The target is the P1 head subdomain of a SecDF protein from Leucobacter: MIALGASGCAPSGSGDDSGKPLTAEVVFAAVESIGPGACADDAADMFDAPGSTSTTPQCVRIDPEMRFSTSGGRAALVAASEDADPTPKLIELRLESEDAAQLGDLTGKLVGRAAPQNQMAIIVDGEVRSMPAVMSELSDEVVNISGDRLQELYDRLTG

The starting binder is a nanobody, numbered sequentially along its chain rather than by an antibody scheme: QVQLVESGGSLVQPGGSLRLSCAASGRINSDYIMGWFRQAPGKEREFVAAISLKNDVTNYADSAKGRFTLSRDNTKNTVYLQMNSLKPDDTAVYYCAAWHKNTIDPYSGNGPYWGQGTQVTVSS

The site includes the target's strand from Val142 to Ile145, the adjoining Ser146 and Gly147, and a loop bearing Met135. The binder's CDR3 loop lies along that strand, while CDR1 and CDR2 meet Met135. All structures and effects on binding here are computed predictions, not measurements.

## Candidate 1

Q: What is the binding outcome of valine in place of Ile33?

A: A predicted reduction. Ile33, in CDR1, rests against the target's Met135; valine, one carbon shorter, makes no lasting contact. The binder's Ala50 also loses Met135, suggesting that this hydrophobic cluster loosens. We keep isoleucine.

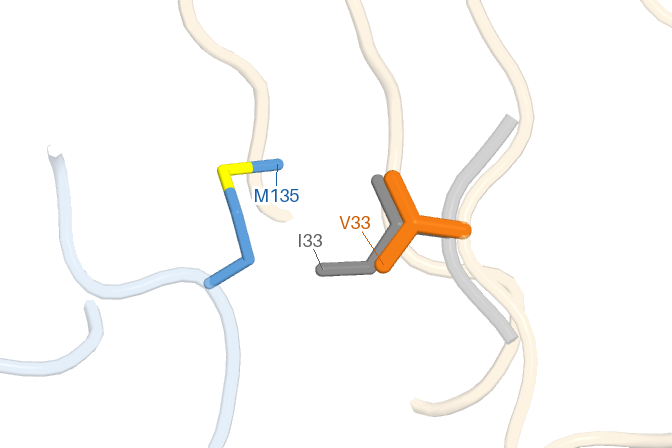
Valine in place of Ile33 near Met135, with the old side chain gray, the new one orange and the target blue. In every panel, a dashed line is a polar contact in that particular model; some don't hold up in repeat predictions, and the text doesn't count them.

## Candidate 2

Q: Is asparagine in place of Asp105 harmful or helpful?

A: Very harmful, by prediction, and we discard it. Asparagine keeps this CDR3 position's backbone hydrogen bond to the target's Ser146 and adds another, but loses contact with Ser130. Since the side chains are similar in shape, the missing charge may be responsible.

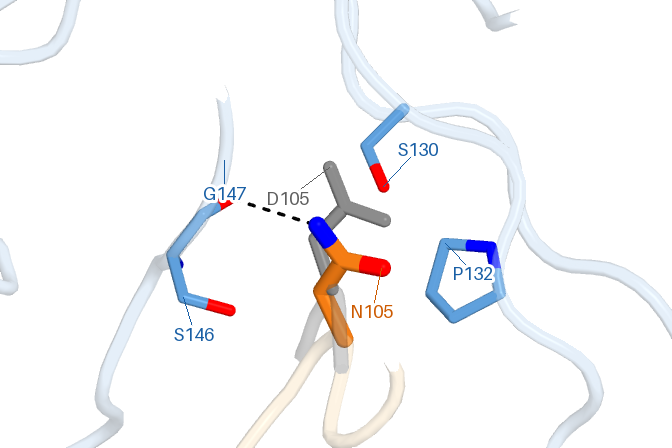
Asparagine in place of Asp105, with the target's Ser130 and Ser146.

## Candidate 3

Q: Should we worry about alanine in place of Pro112?

A: No, it is expected to enhance binding. Pro112 only grazes the target's Ala80, and alanine has no regular partner, but the binder's Ile104 gains contact with the target's Ile145. Removing proline's backbone constraint may let CDR3 settle better. This becomes the parent sequence.

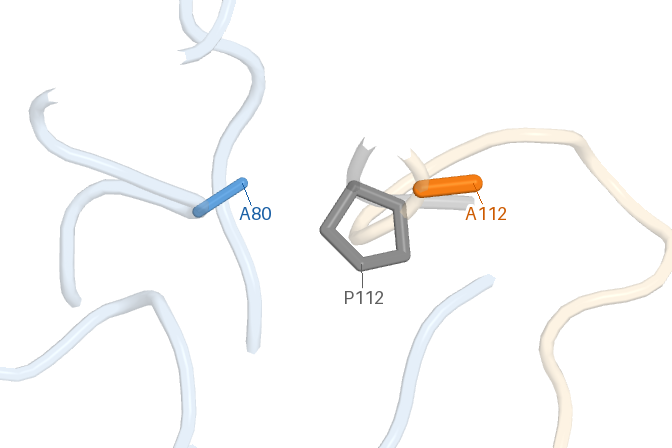
Alanine in place of Pro112, near the target's Ala80.

## Candidate 4

Q: Is arginine in place of both Lys101 and Tyr107 likely to harm binding?

A: Yes, harm is predicted. Arg101 forms a salt bridge with the target's Asp140 but gives up lysine's contacts with Ser136 and Leu138. Position 107 remains peripheral, and the binder's Ile104 loses Ile145. The lost packing may outweigh the salt bridge; neither change stays.

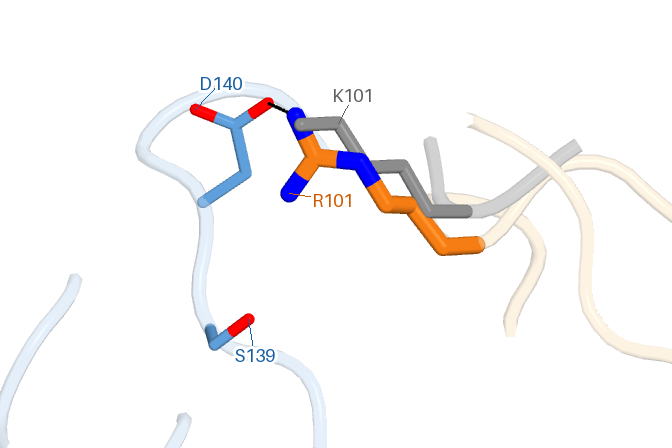
Arginine in place of Lys101 near the target's Ser139 and Asp140, with the old binder laid onto the new pose.

## Candidate 5

Q: Good or bad for binding: arginine in place of Asn59, with tryptophan in place of Tyr113?

A: Very bad, by prediction. In the parent sequence, CDR2's Asn59 lies against the target's Ala133 and Met135, while Tyr113 skims Ser81. The candidate has no reliable pose, so crowding by either larger residue is only a guess. Both are dropped.

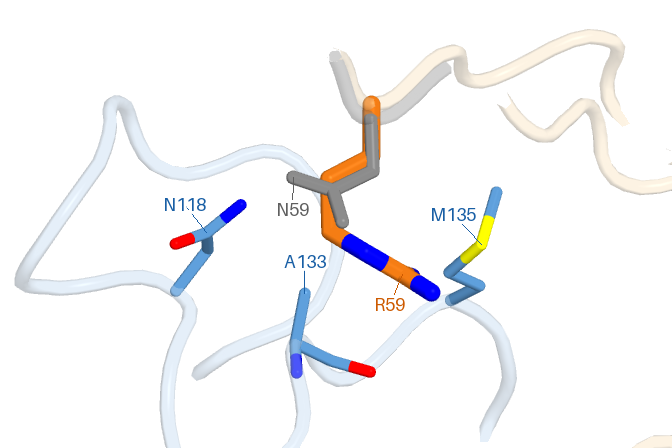
Arginine in place of Asn59, laid onto the earlier pose beside the target's Asn118, Ala133 and Met135.

## Candidate 6

Q: Would valine in place of Ile104 be an upgrade?

A: No, more of a wash in the prediction. Valine keeps the backbone pairing with the target's Asn144 and contacts with Ile122, Val143 and Ile145, while trading Leu138 for Pro132. This greasy patch apparently tolerates a smaller hydrophobic residue. The parent sequence stands.

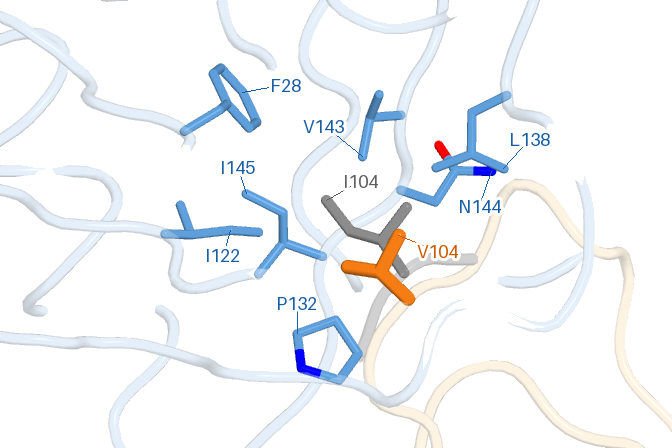
Valine in place of Ile104, among the target's Ile122, Pro132, Leu138, Val143 and Ile145.

## Candidate 7

Q: What comes of valine in place of Ile33, with threonine in place of Ser108?

A: Weaker predicted binding, so neither stays. Valine reaches the target's Met135 this time, but the binder's Ala50 again loses it. Threonine still touches the target's Gly147 but lacks serine's hydrogen bond to its backbone. Since valine alone was unfavorable, threonine's share is unclear.

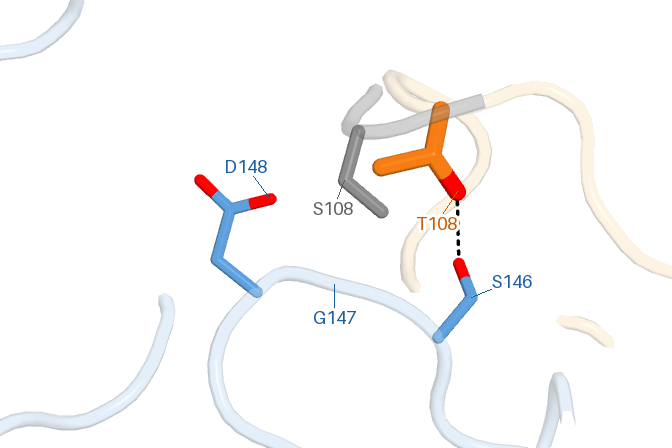
Threonine in place of Ser108, beside the target's Ser146, Gly147 and Asp148.

## Candidate 8

Q: Does proline in place of Ser52, with phenylalanine in place of Asn59, help or harm?

A: It is predicted to harm binding greatly. Position 52 still only brushes the target's Met135, and phenylalanine keeps Met135 while exchanging Ala133 for Val111. The binder's Lys101 loses Ser136, and Ile104 loses Ile145. Either CDR2 change might unsettle CDR3; we take neither.

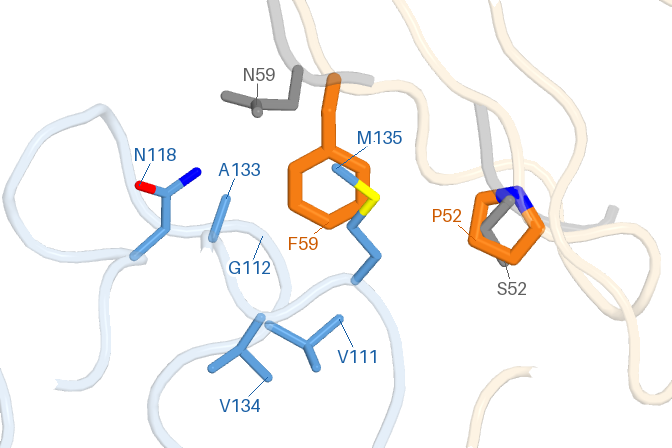
Phenylalanine in place of Asn59 and proline in place of Ser52, near the target's Val111, Ala133 and Met135.

## Candidate 9

Q: Is there cause for concern in valine in place of Thr103, with leucine in place of Ile104?

A: No, predicted binding improves. Position 103 stays marginal. Leucine retains the target's Ile122, Val143 and Asn144 backbone pairing but loses Leu138 and Ile145. The binder's Asn102 shifts a hydrogen bond from Asp140 to Asn144. These contacts neither clearly explain the gain nor single out a change. Both enter the parent sequence.

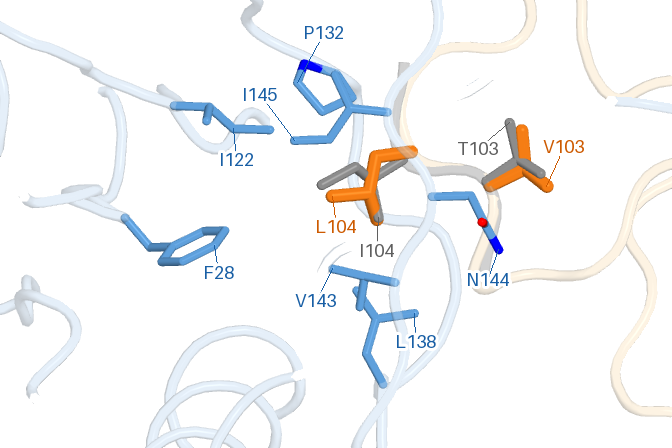
Leucine in place of Ile104 and valine in place of Thr103, near the target's Ile122, Val143 and Asn144.

## Candidate 10

Q: Is valine in place of Ser108, with serine in place of Asn110, likely to hurt?

A: No, the prediction is neutral. Position 108 loses its contact with the target's Gly147, and position 110 gives up Pro88 and a hydrogen bond to Lys89's backbone. Only glancing contacts replace them, suggesting that this edge contributes little. The parent sequence stays.

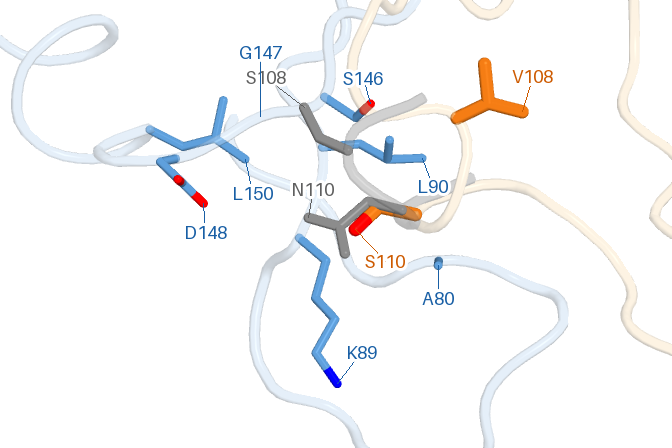
Serine in place of Asn110 and valine in place of Ser108, near the target's Lys89, Ser146 and Gly147.

## Candidate 11

Q: Good or bad: glycine in place of Asp56, with glutamine in place of Asp105?

A: Neither, by prediction. Position 56, in CDR2, stays off the target. Glutamine keeps the backbone bond to the target's Ser146 but loses the hydrogen bond to Ser130, while the binder's Asn55 gains one to Met135's backbone. The effects may cancel; neither change is kept.

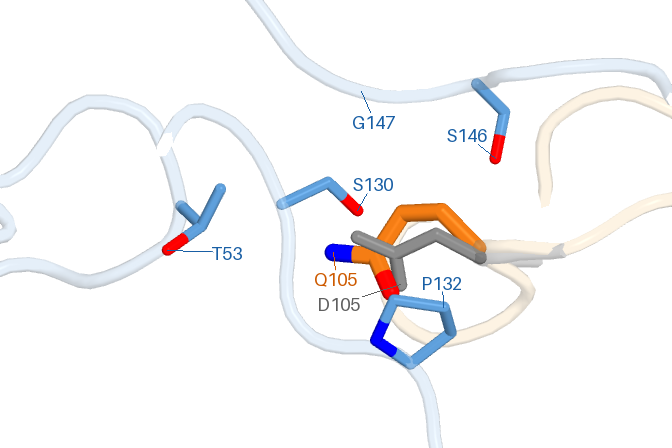
Glutamine in place of Asp105, near the target's Ser130 and Ser146.

## Candidate 12

Q: Suppose we put glutamine in place of Asn102 and threonine in place of Leu104. An upgrade?

A: No, a large predicted downgrade, which we discard. Both keep their backbone pairing with the target's Asn144. Glutamine swaps the additional Asn144 bond for bonds to Asp140 and Val142; threonine bonds to the backbone of Asn144 and Ser146 but loses Val143. A polar group in the greasy patch may be costly, though glutamine could share the blame.

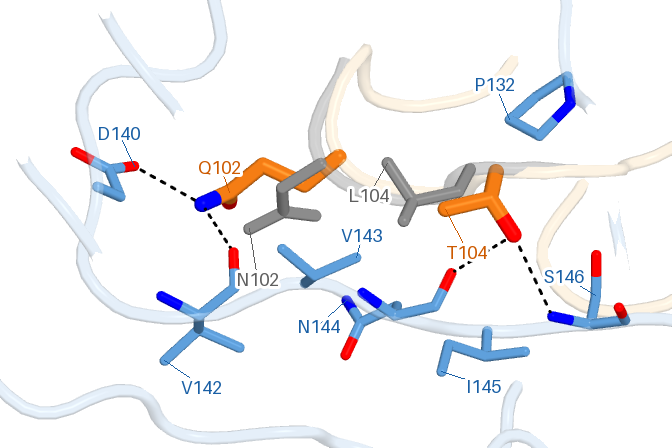
Threonine in place of Leu104 and glutamine in place of Asn102, along the target's Asp140 and Val142 to Ser146.

## Candidate 13

Q: What follows from isoleucine in place of Pro106, with glutamate in place of Tyr107?

A: A predicted improvement. Position 106 goes from grazing the target's Ser146 to grazing Met135, and 107 has no lasting partner before or after. The binder's Leu104 gains Leu138 as Lys101 loses it, and Asn110 moves against Ser146. The benefit may be indirect, through loop shape. Both join the parent sequence.

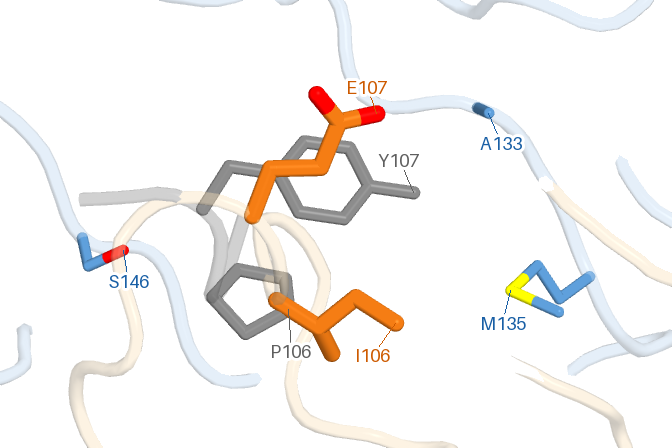
Isoleucine in place of Pro106 and glutamate in place of Tyr107, near the target's Ala133, Met135 and Ser146.

## Candidate 14

Q: Is glutamine in place of Asp105, on its own, harmful or helpful?

A: Harmful, in the prediction. Glutamine keeps the backbone bond to the target's Ser146 and adds a hydrogen bond to Ser130, but the pose shifts and the binder's Leu104 loses Leu138. Aspartate stays; its charge may matter, though no salt bridge is seen.

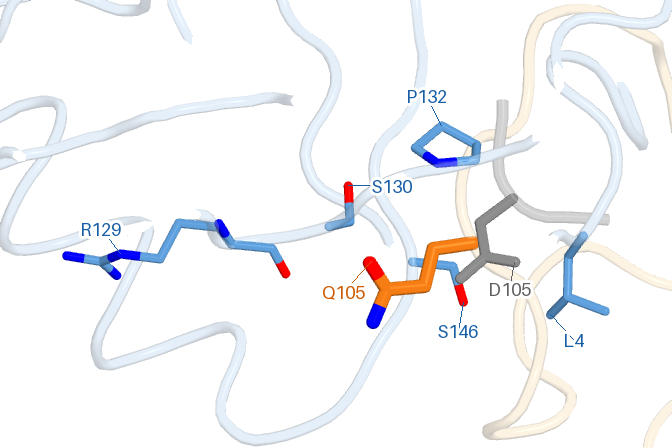
Glutamine in place of Asp105, near the target's Arg129, Ser130 and Ser146.

## Candidate 15

Q: Might valine in place of Ile51, with aspartate in place of Ser108, spoil binding?

A: No, predicted binding is about the same. Position 51, in CDR2, still only skims the target's Met135. Aspartate keeps serine's hydrogen bond to Ser146 and adds one to Gly147's backbone, but the binder's Leu104 loses Leu138. Gains and losses may balance, and neither change stays.

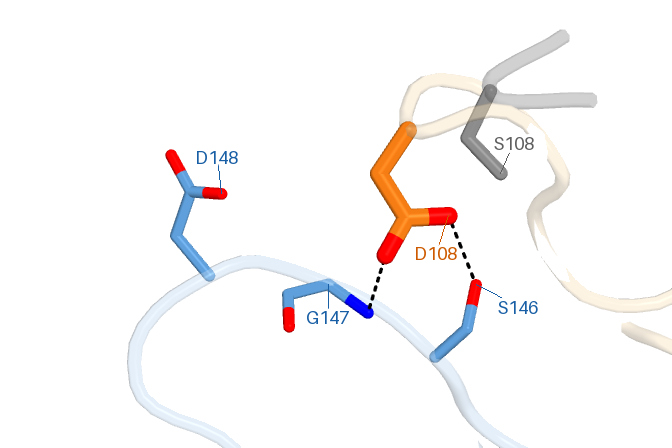
Aspartate in place of Ser108, beside the target's Ser146, Gly147 and Asp148.

## What the target wants

The best design, candidate 13, has a confidently modelled interface and is predicted to bind far better than the start: QVQLVESGGSLVQPGGSLRLSCAASGRINSDYIMGWFRQAPGKEREFVAAISLKNDVTNYADSAKGRFTLSRDNTKNTVYLQMNSLKPDDTAVYYCAAWHKNVLDIESGNGAYWGQGTQVTVSS

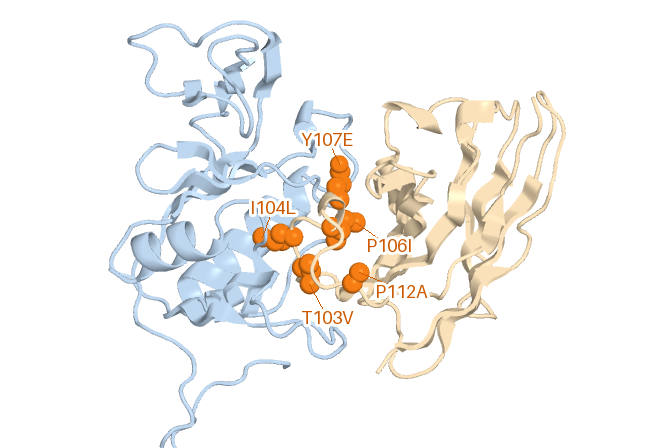
The final complex, with the target pale blue, the binder pale orange and side chains that differ from the start as orange spheres.

The predictions favor a CDR3 whose backbone pairs with the target's Asn144 through positions 102 and 104. They favor asparagine at 102 and a hydrophobic residue at 104, here leucine against the target's Pro132, Leu138 and Val143. Position 105 is best left as aspartate, its backbone bonded to Ser146, and 101 as lysine beside Ser136.

Around the target's Met135, they favor the binder's Ile33, Ala50 and Asn59. Elsewhere in CDR3, they favor alanine at 112, valine at 103, isoleucine at 106 and glutamate at 107, although the last three were tested only in pairs. Positions 108 and 110 appear tolerant.

They disfavor shortening Ile33 or neutralizing Asp105 alone and, on the weaker evidence of paired changes, bulk at 59, arginine at 101 or a polar residue at 104. An added hydrogen bond or salt bridge does not by itself mean better predicted binding.